# Shaping a minibinder against bacterial thioredoxin

The surface around the active site of bacterial thioredoxin poses a mixed chemical problem. An exposed tryptophan, prolines and other nonpolar side chains lie among charged residues and open stretches of backbone. A binder must cover the nonpolar atoms while compensating any polar groups that it separates from water.

The target sequence is: MFTEVNESNFTSEVINADSTVLVDFWAPWCGPCRMQTPILEALSKEVNGTVKIVKLNTDENNQTALQYGIRSIPTLIIFKNGKETERMIGVQSAEVLKSKLQ

The starting binder, 86 residues long, is: GKSIKKFRLELEDPEVPGEIIEYELVVERDDDEIGLWFEPEMSLLPLFSEIAKELRDVPIEDVEEELKKFFKKKNLKYKIELIEEQ

Predicted starting complex, target first:
Amino acid sequence: MFTEVNESNFTSEVINADSTVLVDFWAPWCGPCRMQTPILEALSKEVNGTVKIVKLNTDENNQTALQYGIRSIPTLIIFKNGKETERMIGVQSAEVLKSKLQ
Amino acid sequence: GKSIKKFRLELEDPEVPGEIIEYELVVERDDDEIGLWFEPEMSLLPLFSEIAKELRDVPIEDVEEELKKFFKKKNLKYKIELIEEQ
């Protein structure tokens, strides 16, 4: 199970993180979002702690979702040194995610 | 346990007036949880979040009627047809 980030800890957990952070923007009702979770679990084992993977529930964190212009879920955003470097809409394979995280 | 209804849904994009998106929308109810699956795989936030909230406590047999009420309330052009159910 991945860390849930919210409006109160997004800056510390994502922006000020010392490592690359992959943020999964999701919602409980979203069927495709449920498919993304096991892919992230497999990816987590392959990256072995070099990437921080967190989730943000858009239903509970609408201000942050709006700030980042999240209009569709799932959306995955990679942050490096607190800056967005990649944005991917829809379910992403572990292969695609690994290539973007290198 | 799961109850499923699949719809063919033509729905006006609320952010692009006049643009109609054709979905296959699956509404899945598993006990007190609801799931929305869509093809093409693109939810339109906040619209689909609002749909999920409207359907949260709606029995599967009433979903089509609640969707119609919702789209009418939003003044969105729509066409909806049940194509499969379990």

All structures and outcomes here are computed from a structural model, so they are plausible but untested by experiment. Each round changes the running best, which at first is the starting binder.

## Round 1: Gly35 to Tyr

Changing binder Gly35 to Tyr raises predicted affinity sharply. In the third strand, glycine only grazes target Trp29 and Arg34, whereas tyrosine rests against both, probably filling space left empty before. Binder Glu41 and Leu44 also gain backbone hydrogen bonds with target Ser72 and Arg71, respectively. This design becomes the running best.

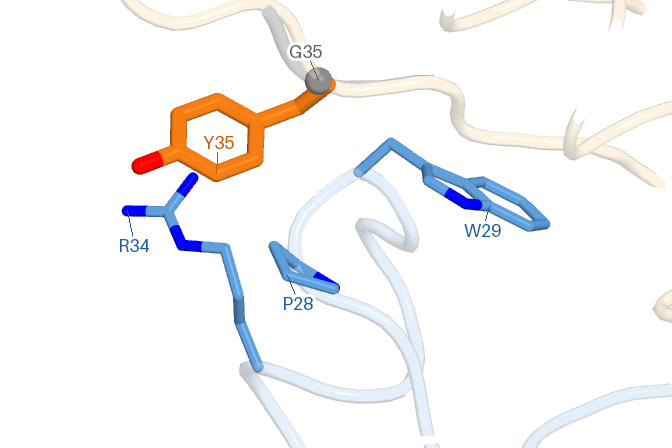
Gly35 to Tyr, with the old residue in gray, the new side chain in orange, and target Pro28, Trp29 and Arg34 in blue. The close-ups each come from a single predicted structure, whose polar contacts are dashed; only those that persist from model to model count as bonds in the text.

## Round 2: Trp37 to Lys

With binder Trp37 changed to Lys, predicted affinity falls steeply. This third-strand tryptophan covers target Gly31, Pro32 and Met35, while lysine keeps only Pro32. Salt bridges from binder Asp13 and Glu15 to target Arg71 also disappear. A narrow, charged chain seems a poor substitute for a broad ring on this nonpolar patch, and Trp37 stays.

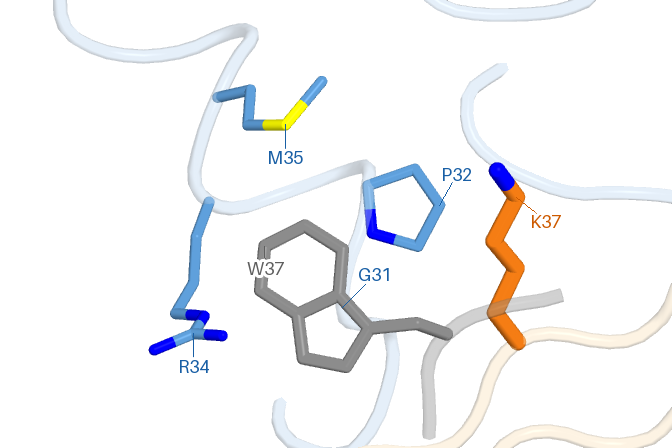
Trp37 to Lys beside target Gly31, Pro32, Arg34 and Met35.

## Round 3: Leu36 to Thr and Phe48 to Val

Changing binder Leu36 to Thr and Phe48 to Val brings a large fall in predicted affinity. In the third strand, Leu36 leans on target Trp29 and forms backbone hydrogen bonds with it and target Gly31. Threonine retains only the bond to Trp29. Val48, in the first helix, still touches that tryptophan, but the salt bridges to target Arg71 are lost. The smaller side chains may enclose the ring less well, though their effects cannot be separated. Neither is kept.

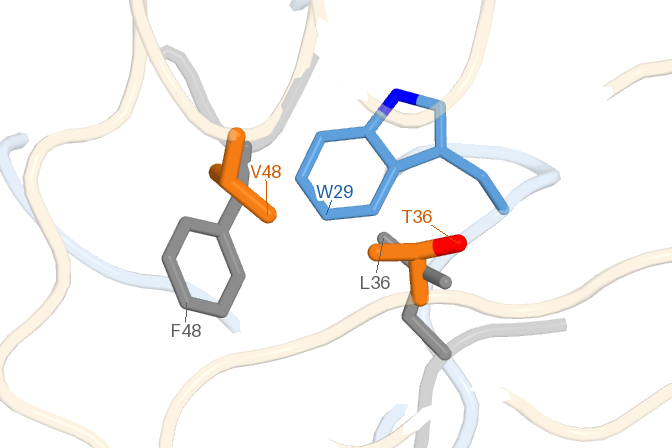
Leu36 to Thr and Phe48 to Val around target Trp29.

## Round 4: Leu36 to Asn

Binder Leu36 to Asn lowers predicted affinity greatly. The model cannot place this variant reliably, so there are no new contacts to compare. Asparagine is close to leucine in size but polar, which suggests that the spot beside target Trp29 needs a nonpolar side chain. Leu36 remains.

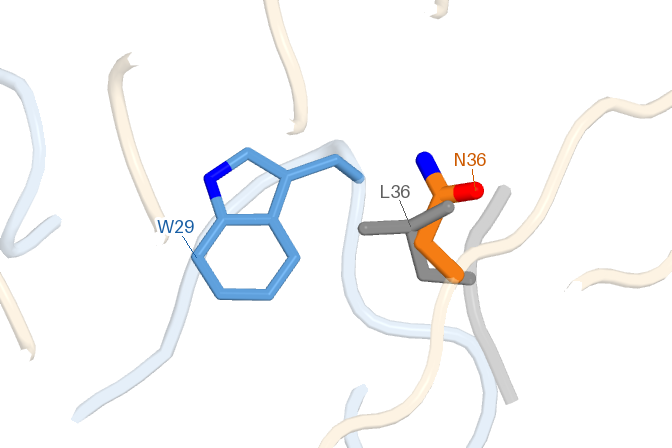
Leu36 to Asn next to target Trp29.

## Round 5: Glu41 to Ile and Ser43 to Ile

Predicted affinity falls when binder Glu41 and Ser43 both change to Ile. These loop residues had hydrogen-bonded with target Ser72 and the backbone of target Val91 and Ile73. Ile41 now touches target Pro32 and Gly90, and Ile43 target Trp29 and Ser72, but those bonds vanish, as does the one from binder Leu44 to target Arg71. Nonpolar contact apparently fails to repay the lost bonds, and the pair is dropped.

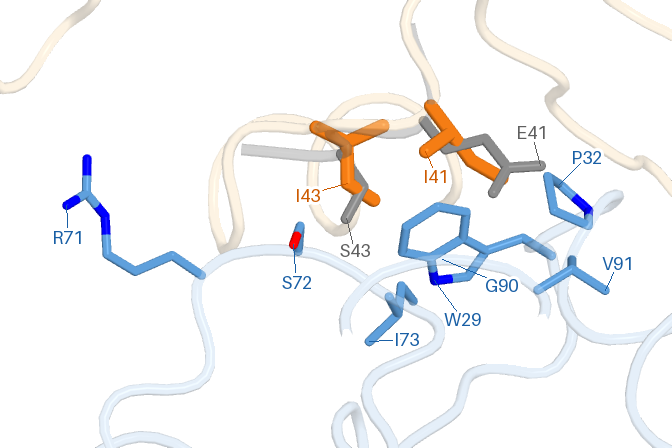
Glu41 to Ile and Ser43 to Ile among target Trp29, Pro32, Ser72, Ile73, Gly90 and Val91.

## Round 6: Lys2 to Ile and Leu44 to Asn

With binder Lys2 changed to Ile and Leu44 to Asn, predicted affinity rises. Position 2, in the first strand, has no lasting target contact in either form, and loop position 44 keeps its backbone bond with target Arg71. Nearby, binder Met42 gains contact with target Trp29 and Ser72, including a backbone hydrogen bond to the latter. Binder Asp13 loses its salt bridge to target Arg71, while binder Glu15 and Phe38 lose some packing.

The loop may settle more favorably, but neither change can be credited alone. Both join Tyr35 in the running best.

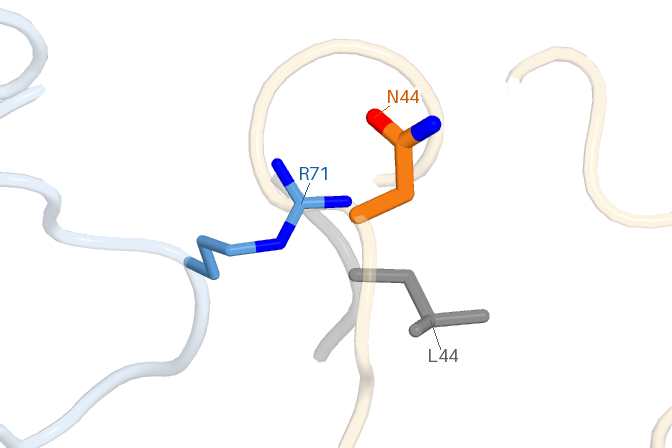
Leu44 to Asn beside target Arg71.

## Round 7: Ile34 to Leu

Binder Ile34 to Leu leaves predicted affinity about level. Either side chain at this third-strand position merely brushes target Pro28 and Trp29, so moving its branch point probably alters little. The running best keeps Ile34.

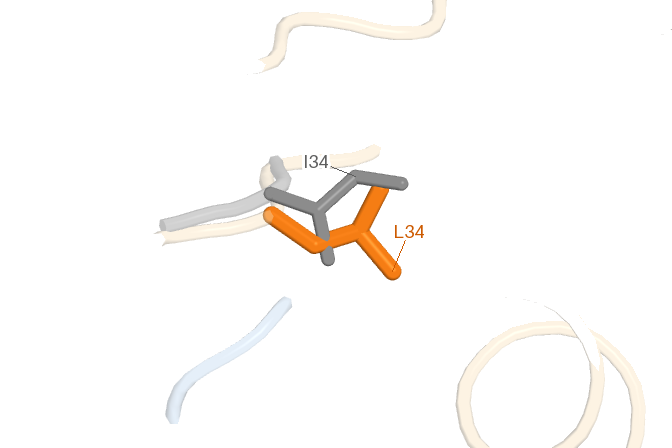
Ile34 to Leu, with no target residue near enough to be drawn.

## Round 8: Val16 to Asn and Ile34 to Leu

Pairing binder Val16 to Asn with Ile34 to Leu makes no clear difference to predicted affinity. Loop position 16 has no persistent target contact, whether nonpolar or polar, and position 34 still only skims target Pro28 and Trp29. Neither change is adopted.

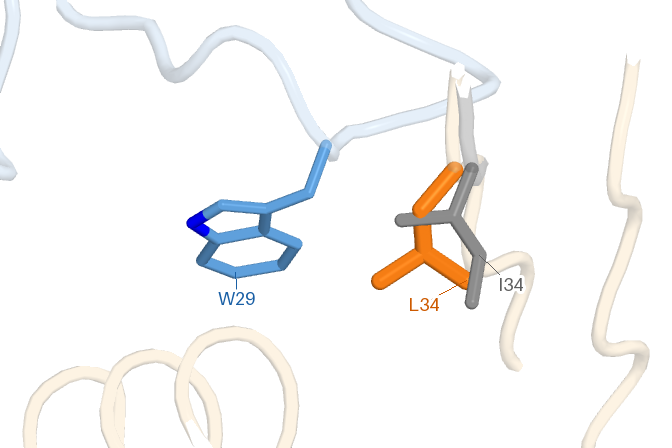
Ile34 to Leu near target Trp29.

## Round 9: Trp37 to Val and Glu41 to Tyr

When binder Trp37 changes to Val and Glu41 to Tyr, predicted affinity falls a long way. Valine reaches target Pro32 but loses Gly31 and Met35. Tyr41 settles against target Ser72, while binder Met42 loses packing with target Ser72 and Ile73, and binder Ser43 loses its backbone bond to target Arg71. The uncovered patch echoes round 2, although the disturbed loop may also contribute. Both changes are discarded.

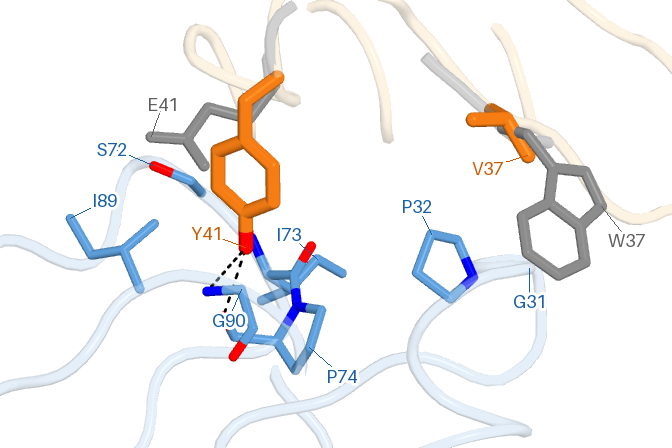
Trp37 to Val and Glu41 to Tyr with target Gly31, Pro32, Ser72 and Ile73.

## Round 10: Tyr23 to Phe and Glu41 to Asp

Binder Tyr23 to Phe, together with Glu41 to Asp, lowers predicted affinity. Position 23, in the second strand, makes no regular target contact before or after. Asp41 gives up glutamate's faint contact with target Ser72, Ile89 and Gly90, and binder Ser43 loses its backbone bond to target Arg71. That bond may matter, but its loss cannot be assigned to either change. The running best stands.

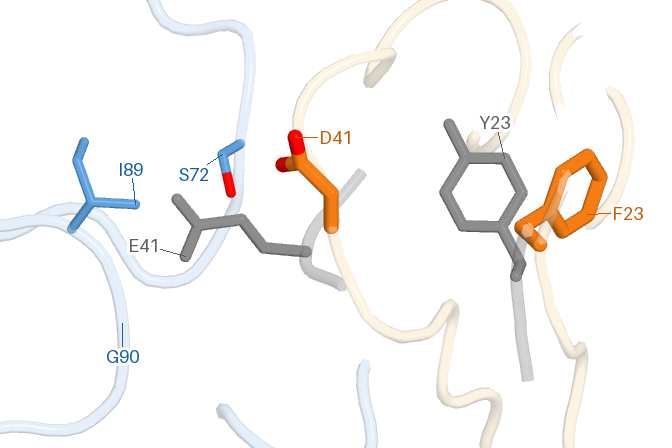
Glu41 to Asp and Tyr23 to Phe, with target Ser72, Ile89 and Gly90.

## Round 11: Leu45 to Lys

On changing binder Leu45 to Lys, predicted affinity falls. From the first helix, leucine nestles among target Trp29, Thr58, Ile70, Arg71 and Ile73. Lysine loses only the Ile70 contact, keeps the backbone bond with Arg71, and adds a hydrogen bond to target Thr58 and a salt bridge with target Asp59. Stripping water from its charge in this largely nonpolar hollow probably costs more than the new bonds return. Leu45 stays.

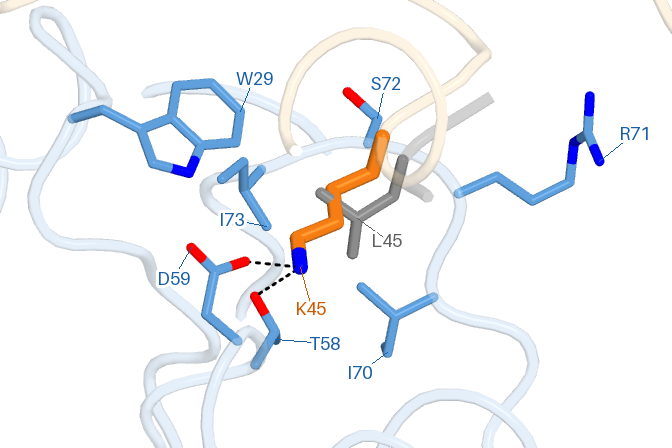
Leu45 to Lys among target Trp29, Thr58, Asp59, Ile70, Arg71 and Ile73.

## Round 12: Glu41 to Asp

Binder Glu41 to Asp alone leaves predicted affinity essentially unchanged. Aspartate preserves the charge and lies against target Ile89, which glutamate only grazes. The fall in round 10 therefore seems to come from Tyr23 to Phe or from the combination, for reasons the contacts leave unclear. Glu41 is retained.

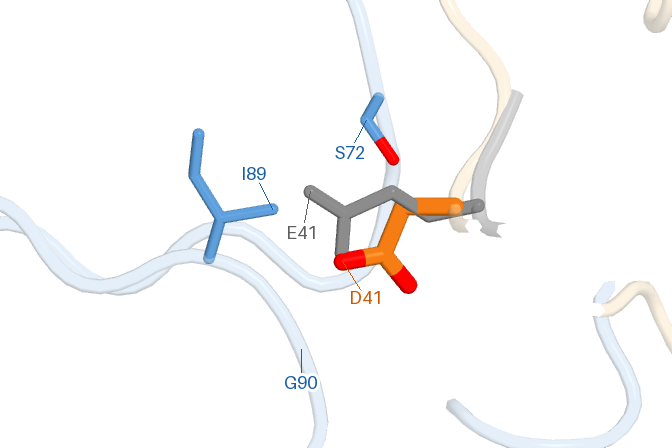
Glu41 to Asp beside target Ser72, Ile89 and Gly90.

## Round 13: Asp30 to Glu and Glu41 to Asp

With binder Asp30 changed to Glu and Glu41 to Asp, predicted affinity holds steady. The longer Glu30 reaches from the second strand to form a new salt bridge with target Arg34, while position 41 stays in light contact with the target. Surface salt bridges often add little because water already stabilizes both charges, which may apply here. Neither change is carried forward.

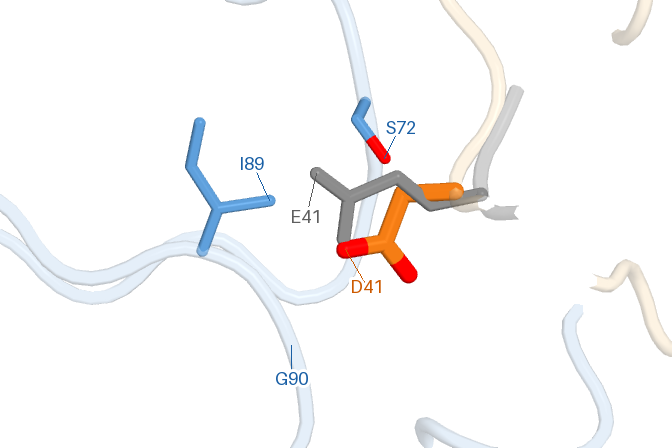
Glu41 to Asp near target Ser72, Ile89 and Gly90.

## Round 14: Ile34 to Asp and Ala52 to Thr

Changing binder Ile34 to Asp and Ala52 to Thr makes predicted affinity fall sharply. Ile34 had skimmed target Pro28 and Trp29, and Ala52, in the first helix, had sat against that tryptophan. The variant has no dependable modelled placement, so the new charge, the added bulk or both could be responsible. The pair is set aside.

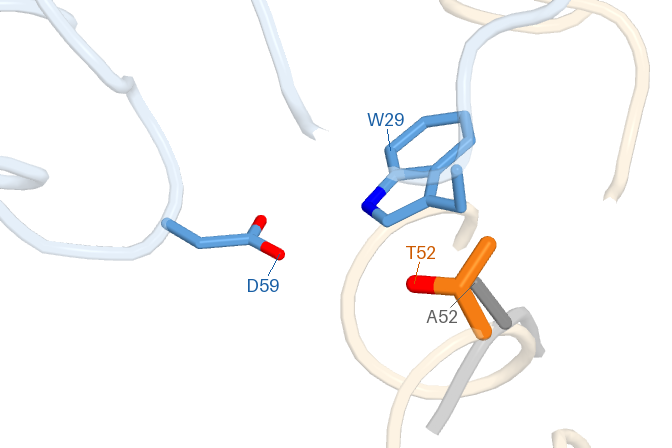
Ala52 to Thr, laid onto the earlier design's pose, with target Trp29 and Asp59.

## Round 15: Ile34 to Leu and Glu54 to Ala

Binder Ile34 to Leu with Glu54 to Ala gives much the same predicted affinity. Leu34 again stays at the fringe of target Pro28 and Trp29, and neither residue at position 54, in the first helix, engages the target consistently. The running best is unchanged.

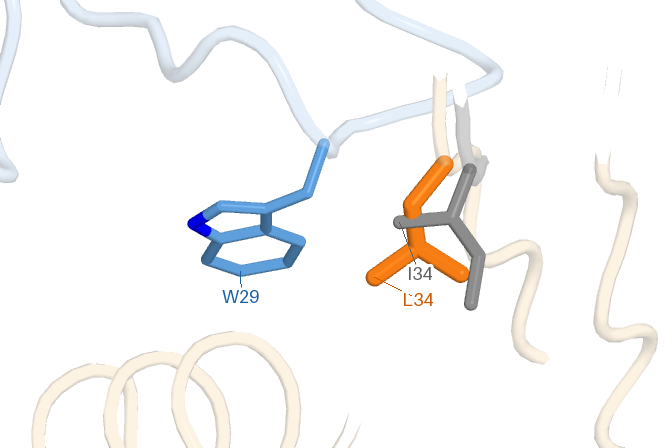
Ile34 to Leu alongside target Trp29.

## Round 16: Ala52 to Thr

Binder Ala52 to Thr, by itself, causes a large fall in predicted affinity. Threonine still meets target Trp29, and binder Ser49 even gains contact with it, so the contacts do not explain the loss. A branched, polar side chain may fit the space poorly or suit the helix less well. This change could account for the fall in round 14, leaving the effect of Asp34 unknown. Ala52 stays.

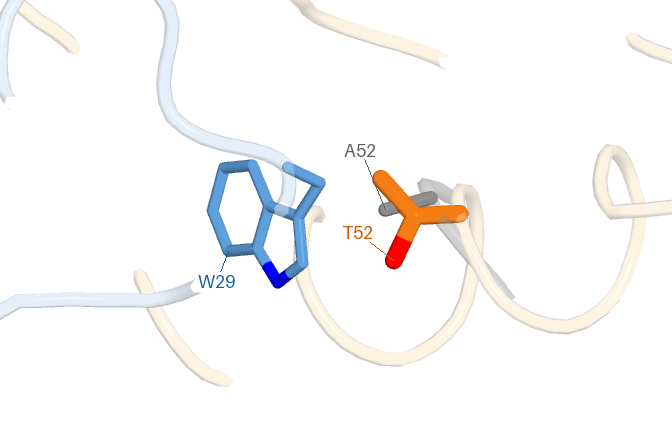
Ala52 to Thr against target Trp29.

## What this target wants from a binder

The best design overall comes from round 6 and carries Gly35 to Tyr, Lys2 to Ile and Leu44 to Asn. Its predicted affinity is far above that of the start, and its interface is modelled with confidence.

Its sequence is: GISIKKFRLELEDPEVPGEIIEYELVVERDDDEIYLWFEPEMSNLPLFSEIAKELRDVPIEDVEEELKKFFKKKNLKYKIELIEEQ

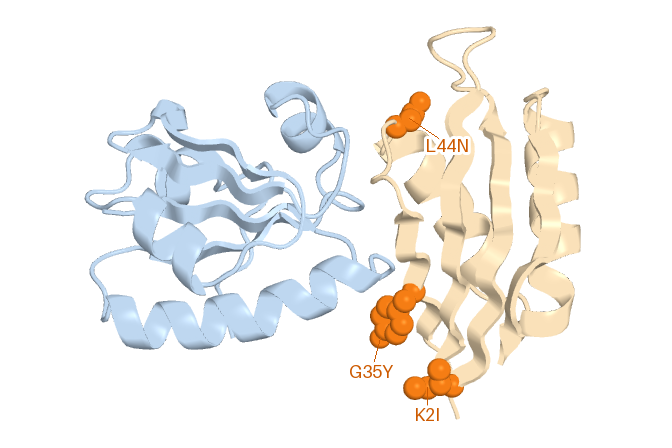
The final complex, with the target in pale blue, the binder in pale orange and the side chains that differ from the start as orange spheres.

The predictions favor a largely nonpolar enclosure for target Trp29, built from binder Tyr35, Leu36, Met42, Leu45, Phe48 and Ala52. Size matters in both directions: position 35 gains from an aromatic ring that also reaches target Arg34, while position 52 prefers small alanine to threonine. Leucine is favored at 36 and 45, and a broad tryptophan at 37 to span target Gly31, Pro32 and Met35.

The favored design also joins binder residues 42 to 45 to target Arg71 and Ser72 through backbone hydrogen bonds, with binder Glu15 pairing with target Arg71 and binder Ser49 with target Asp59. Conservative changes at binder positions 34 and 41, or an extra salt bridge from position 30, offer little. The predictions argue against shrinking binder Trp37, making position 36 polar, putting a positive charge at 45, adding branched bulk at 52, or trading the loop's hydrogen bonds for nonpolar contact.